# Minibinder variants against the transcriptional repressor NrdR

The target was the transcriptional repressor NrdR from Eubacteriales.

Target sequence: MEGGNESVFSFPLFESVREHRWEPDMKCPFCGRDNTRVIDSRPADENNSIRRRRVCDECGKRFTTYEKIETIPLIVIKKDNNRETYDRSKIEAGVLRACHKRPVSANQITRLVDEVETDVFNMEEKEIPSQVIGELVMDRLKSLDAVAYVRFASVYREFKDINTFMDELKKVMSTKN

Starting binder: SNSARKKRNLRIAIAKHERIARETENAFAKQQAKIVVQIARKAIKKIDNGEYKDADELIRLVKLVTEAVESQLAD

Modelled complex:
Amino acid sequence: MEGGNESVFSFPLFESVREHRWEPDMKCPFCGRDNTRVIDSRPADENNSIRRRRVCDECGKRFTTYEKIETIPLIVIKKDNNRETYDRSKIEAGVLRACHKRPVSANQITRLVDEVETDVFNMEEKEIPSQVIGELVMDRLKSLDAVAYVRFASVYREFKDINTFMDELKKVMSTKN
Amino acid sequence: SNSARKKRNLRIAIAKHERIARETENAFAKQQAKIVVQIARKAIKKIDNGEYKDADELIRLVKLVTEAVESQLAD
Repeated sequence: MEGGNESVFSFPLFESVREHRWEPDMKCPFCGRDNTRVIDSRPADENNSIRRRRVCDECGKRFTTYEKIETIPLIVIKKDNNRETYDRSKIEAGVLRACHKRPVSANQITRLVDEVETDVFNMEEKEIPSQVIGELVMDRLKSLDAVAYVRFASVYREFKDINTFMDELKKVMSTKN
Repeated sequence: SNSARKKRNLRIAIAKHERIARETENAFAKQQAKIVVQIARKAIKKIDNGEYKDADELIRLVKLVTEAVESQLAD
């Protein structure tokens, strides 16, 4: 025998040279060991989360976890410098009021608010002045209904300079006549 | 073309919206009625100065804001 040992292809020093660090999905909340597995997964909350049933292979206990997209609260800075958490329903209520009895469908309003909300969150800012949100709404209302635009803009903007307001209205009128 | 008629209609709009601004409890309608009055007065001045294209533009703005006032009051 030439000293060859064919019996085992050895992975010598795997464990002694470097460690594999594969972390389990979730540590057991009862015993603290990293030996849990998912036994059931289902959509929850209108597909906004995933409910997972898990078991610990060390202690045998079961528990439930929810997987959600991380959300960071967006803060809106009002004109008086008060801070409020972003609230889609406030935007929607303002648009609904401006569009009351106008030839604007509920679907058009929902789509407008969805687009504004997308624009707001795509800025990836933690704090946004309310003026920024108001301008996004007004830009879309211009194309949708001129009267609704006027109703919204007059509530939202301060009217200290009527000439500035008239210049904005002239822009709206030039796209329609 | 009919400057006297335009001014008469503008004065009617002023009187109407001054009354709205005095009497309404709706904060939006009150604010917009005051704006109609200001724009209508500017339009009359433009007519008196012979600036008829500018006056006609302001008259269109009076009509737009008036419609917003009426829409709000119909609620």

Nothing was measured in a lab: every structure was computed, and each effect was judged from the predicted interface.

## Contacts along helices 2 and 3 and the tail

The first step, A74W, replaced an alanine in the binder's tail that only grazed target Lys101. The calculation disfavored it, and the starting sequence remained the working design. The variant could not be placed reliably, perhaps because tryptophan was too bulky for this edge.

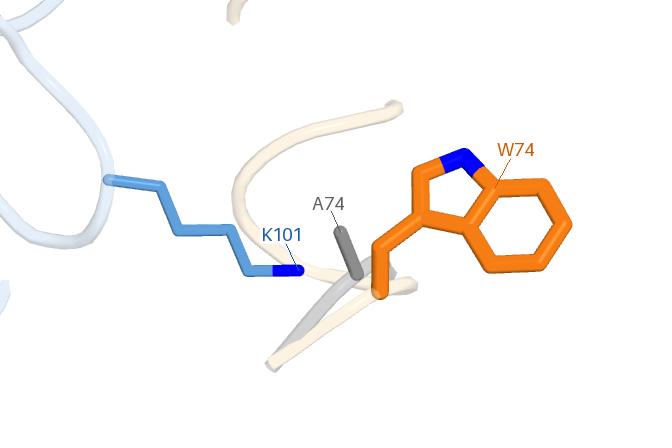
A74W beside target Lys101, with the old side chain gray, the new one orange and the target blue. In every panel, a dashed line is a polar contact in that particular model; only those that persist from model to model count as bonds in the text.

Next came Q32F, V65F and D75E. Gln32 had hydrogen-bonded to target Ser154, Val65 had brushed Leu169, and Asp75 had bonded to His100 and paired with Arg151. Predicted affinity was lower. With no dependable binding geometry, the loss could not be assigned to any one mutation.

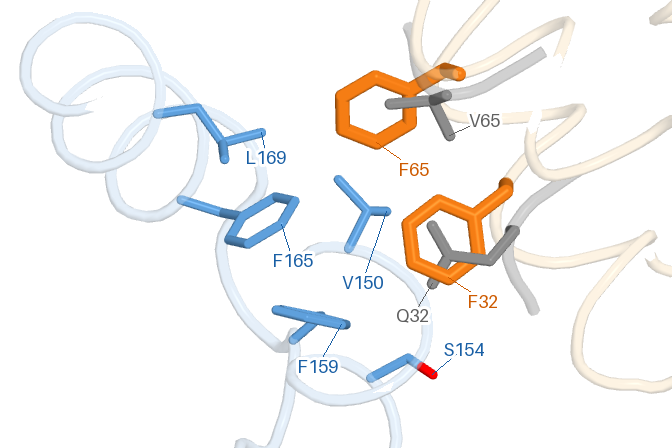
Q32F and V65F among target Val150, Ser154, Phe159, Phe165 and Leu169.

E57D and R60M altered helix 3, where Glu57 formed a salt bridge with target Lys170 and Arg60 lightly touched Met173 and Asn177. By the model, this variant was far less likely to bind. No trustworthy complex emerged. Aspartate's shorter reach may have mattered, but it was not tested alone.

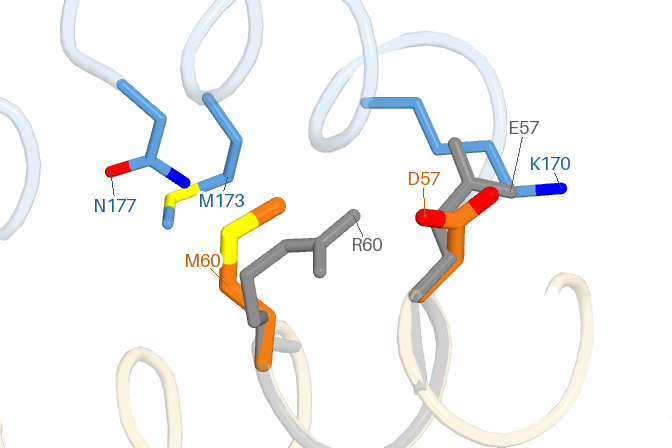
E57D and R60M, overlaid on the earlier pose, near target Lys170, Met173 and Asn177.

L64Q changed a helix 3 leucine nestled against target Ala146, Val147, Val150 and Met173. The result was a much poorer predicted binder, without a convincing placement. A polar amide would probably have had to shed water against this nonpolar patch with no hydrogen bonds in return.

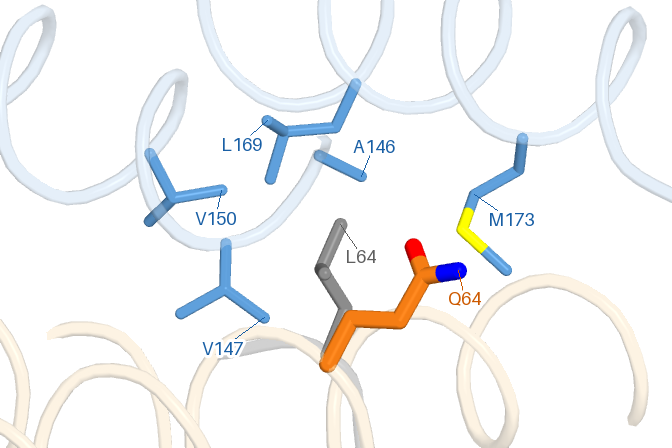
L64Q, overlaid on the earlier pose, facing target Ala146, Val147, Val150 and Met173.

The following step combined Q38V, L58K and E67Y. Gln38 had rested on target Ile162, Leu58 had skimmed Met166, and Glu67 had paired with Arg102 while lying against Val147. The set was expected to reduce affinity. Its docking was too uncertain to show why, and the working design was still the starting one.

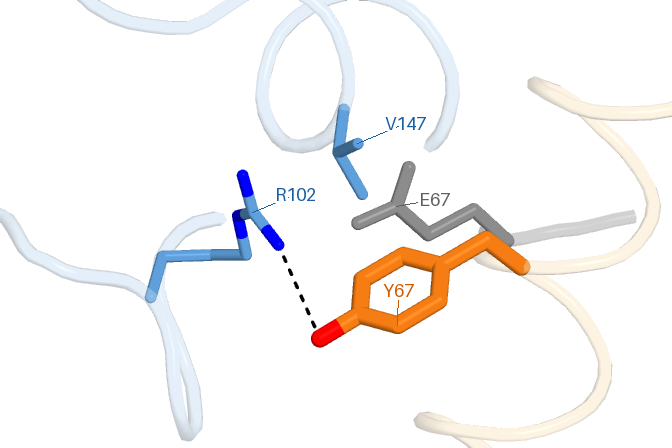
E67Y beside target Arg102 and Val147.

I35R and S71T came together. Ile35 on helix 2 had leaned on target Phe165, and Ser71 on helix 3 had hydrogen-bonded to Arg151. The calculation strongly favored the pair, and both entered the working design. Arg35 lay against target Ile162 as well as Phe165, while Thr71 touched Arg151 without the hydrogen bond. Binder Ile39 also gained contact with Ile162 and Phe165, and binder Val65 with Phe165. Closer packing around those hydrophobic residues, helped by arginine's long aliphatic stem, was a plausible cause, though neither mutation was isolated.

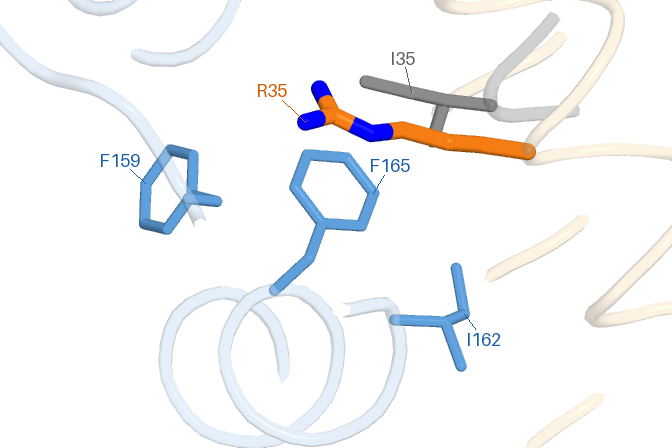
I35R near target Phe159, Ile162 and Phe165.

## Helix 2 and the glutamates of helix 3

F28Q and Q32Y moved an aromatic ring one turn along helix 2. Phe28 had covered target Val150, Arg151 and Ser154, whereas Gln32 now barely reached Val150 and Phe165. Predicted affinity was lower, so both were dropped. Tyr32 met target Ser154, Ile162 and Phe165, but Gln28 made only glancing contact. Binder Ile39 also lost Phe165 and binder Ala68 lost Val150, suggesting that the new packing did not repay what was lost.

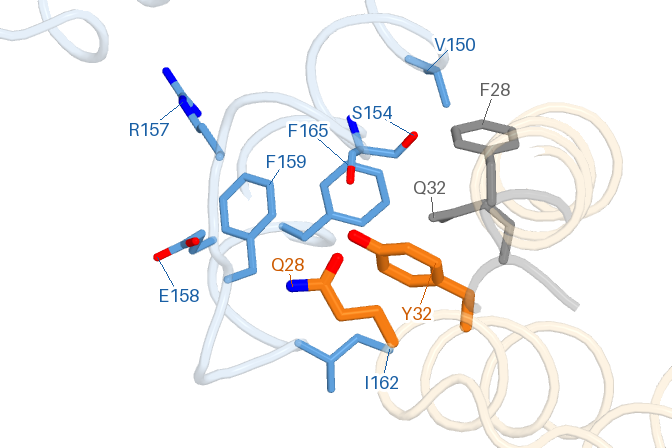
F28Q and Q32Y with target residues including Val150, Ser154, Ile162 and Phe165.

E67W replaced the glutamate that paired with target Arg102 and rested on Val147. It was heavily disfavored by the calculation and was discarded. No reliable complex was found; the large, rigid indole may not have fitted where a flexible chain had.

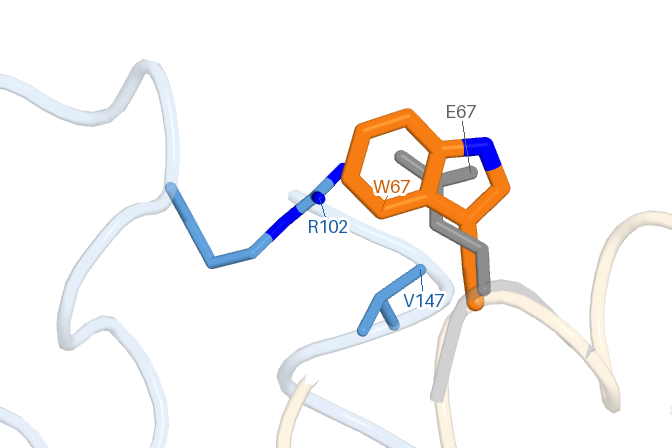
E67W, overlaid on the earlier pose, beside target Arg102 and Val147.

R35F and E57W put rings in place of Arg35, which lay on target Ile162 and Phe165, and Glu57, the partner of target Lys170. This made a poorer predicted binder, and the working design stood. Phe35 spread over target Phe159, Asp161, Ile162 and Phe165, and Trp57 met Met166 and Lys170 without a salt bridge. Binder Leu61 lost Lys170 and binder Leu64 lost Leu169, so the rings may have won their contacts at their neighbors' expense.

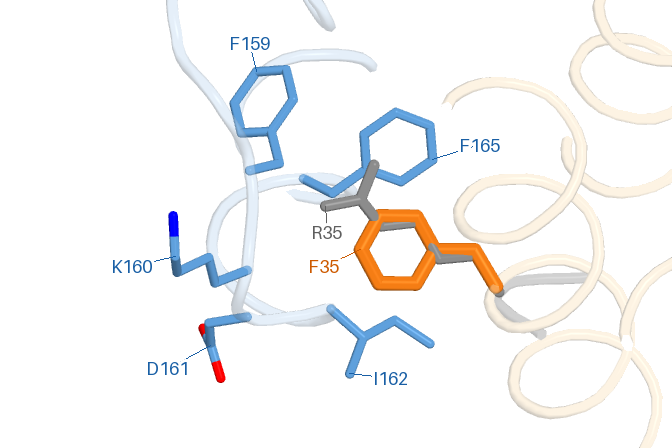
R35F against target Phe159, Asp161, Ile162 and Phe165.

## The inner face of helix 3

A68V enlarged an alanine that sat on target Val150. Predicted affinity was higher, and the mutation was kept. Val68 reached both Val147 and Val150, probably filling spare room in the nonpolar patch. Elsewhere, binder Arg35 gained a hydrogen bond to target Ser154, and binder Thr71 left Arg151 to hydrogen-bond with target Arg102.

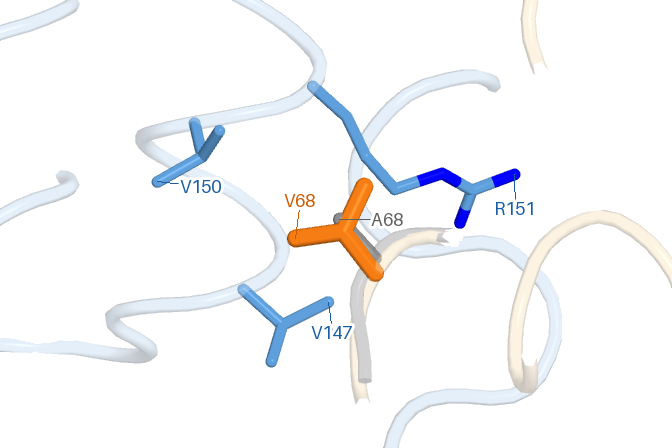
A68V among target Val147, Val150 and Arg151.

L58M changed a leucine on the fringe of target Met166 and Lys170. The calculation had no real preference, so leucine stayed. Met58 did settle against Met166, but this peripheral contact apparently added little.

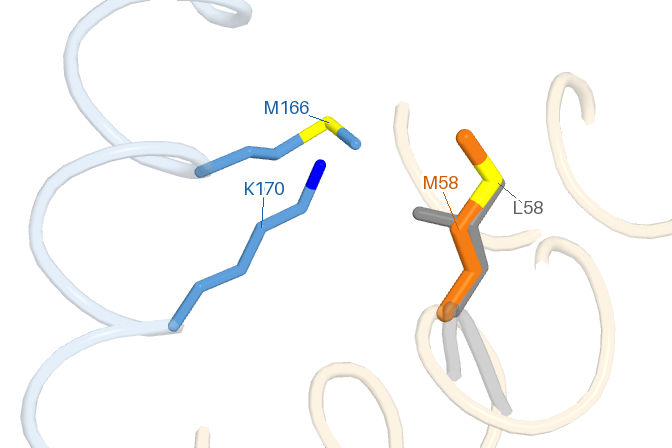
L58M near target Met166 and Lys170.

L58G, L61M and Q72E followed. Leu58 was still marginal, Leu61 lay against target Met166, Leu169 and Lys170, and Gln72 hydrogen-bonded to Arg151. The model rated this variant more likely to bind, and it became the working design. Gly58 had no lasting contact, while Met61 kept leucine's partners and added target Met173. Glu72 formed a salt bridge with target Arg151 and a backbone hydrogen bond to Lys101, although binder Glu57 and Asp75 lost their salt bridges. Methionine's reach, the new charge pair or both could have accounted for the gain.

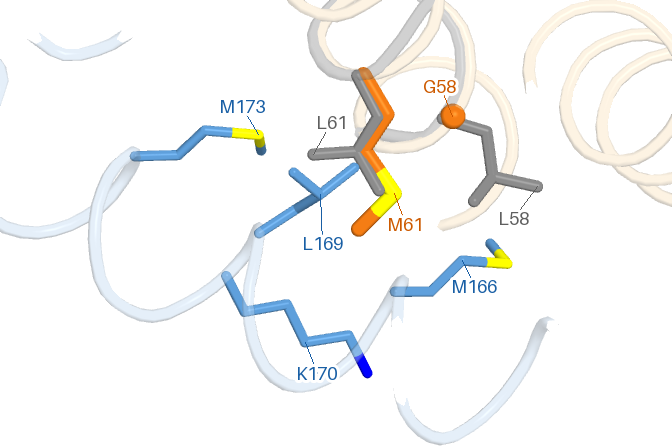
L61M and L58G facing target Met166, Leu169, Lys170 and Met173.

## Charged positions and the rim

R35H and R60M replaced two arginines. Arg35 had bonded to target Ser154 while lying on Ile162 and Phe165, and Arg60 now rested on Met173. Predicted affinity was about the same, and neither mutation was kept. His35 retained the packing without the hydrogen bond, and Met60 still met Met173. Packing therefore seemed to matter more than charge at both positions, which also cast suspicion on E57D in the earlier pairing with R60M.

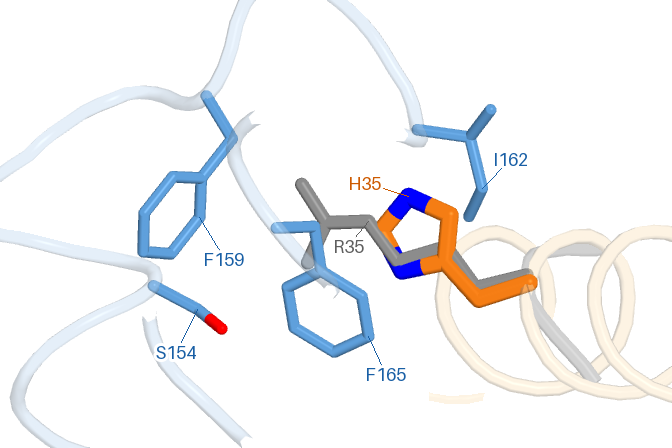
R35H beside target Ser154, Phe159, Ile162 and Phe165.

E72V removed the glutamate linked to target Arg151 and Lys101. It was expected to reduce affinity sharply, so Glu72 stayed. The model found no convincing arrangement, plausibly because a short, nonpolar valine left Arg151 without a partner.

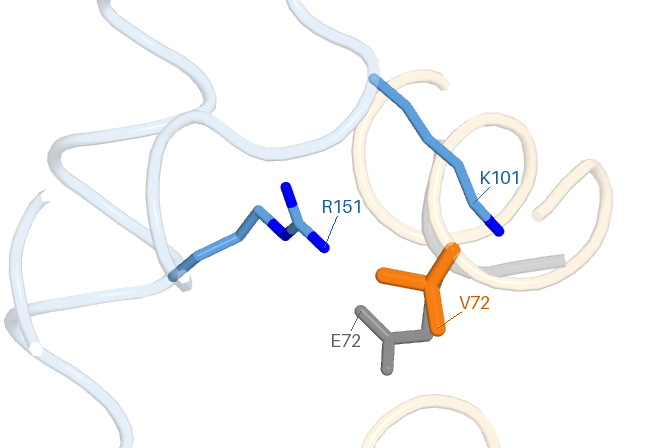
E72V, overlaid on the earlier pose, near target Lys101 and Arg151.

Y52D, K53D and G58M changed positions early in helix 3 that had no consistent contact with the target. The variant was about equally likely to bind, by the model, and was not carried forward. Neither aspartate engaged the target, and Met58 again met target Met166 to no evident benefit.

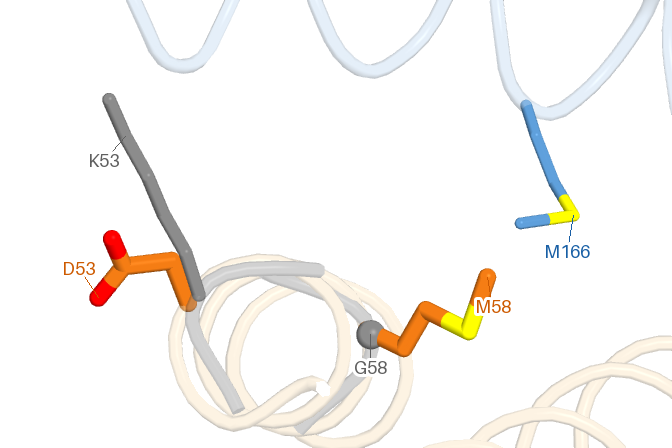
G58M and K53D, shown with target Met166.

Another step combined I39M, E57L and E72R. Ile39 had pressed against target Ile162, Phe165 and Met166, Glu57 had touched Lys170, and Glu72 had held Arg151 and Lys101. Predicted affinity was far lower, and the set was rejected. No dependable pose resulted. Arginine at 72 might have been repelled by its basic neighbors, consistent with E72V, but the other mutations could have contributed.

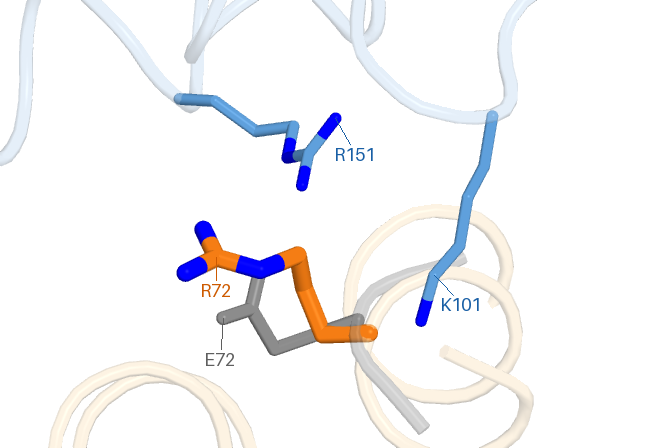
E72R, overlaid on the earlier pose, near target Lys101 and Arg151.

E67K reversed the charge of the glutamate that paired with target Arg102 and lay on Val147. The calculation neither favored nor disfavored it, and glutamate was retained. Lys67 lost the salt bridge but still touched Val147. That suggested the earlier trouble with tryptophan here came from size or shape rather than lost charge.

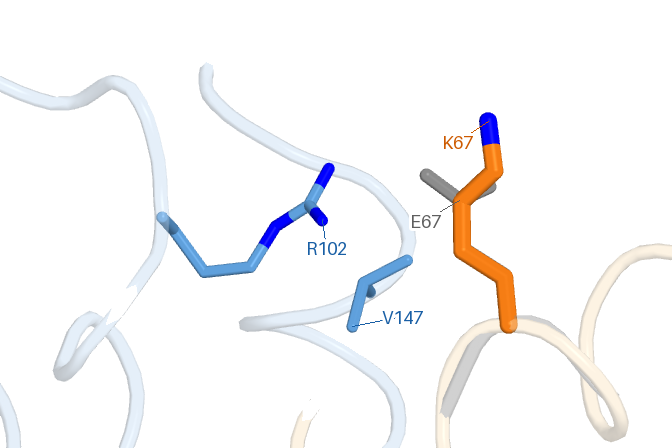
E67K beside target Arg102 and Val147.

## The interface as a whole

The best design carried I35R, L58G, L61M, A68V, S71T and Q72E. It was a far better predicted binder than the start, with a confidently modelled interface.

Final binder: SNSARKKRNLRIAIAKHERIARETENAFAKQQAKRVVQIARKAIKKIDNGEYKDADEGIRMVKLVTEVVETELAD

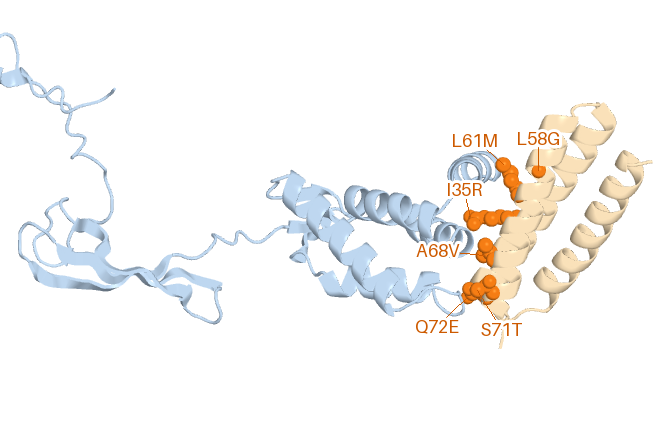
The final complex, with the target pale blue, the binder pale orange and side chains that differ from the start as orange spheres.

The predictions favored a hydrophobic stripe on binder helix 3: Leu64 and Val68 on target Val147 and Val150, and Met61 along the stretch from Met166 to Met173. On helix 2, they favored keeping Phe28 against target Arg151 and Ser154, with Ile39 and either arginine or histidine at 35 covering target Ile162 and Phe165. At the target's basic patch of Lys101, Arg102 and Arg151, the preferred design offered Thr71 and Glu72, whose salt bridge appeared to matter far more than that of Glu67.

Binder position 58 tolerated leucine, methionine or glycine, and position 67 accepted a flexible chain of either charge. The calculations argued against polar glutamine at 64, losing the glutamate at 72, and bulky tryptophan at 67 or 74. Every variant that introduced phenylalanine, tyrosine or tryptophan was disfavored, though most of those carried other mutations too.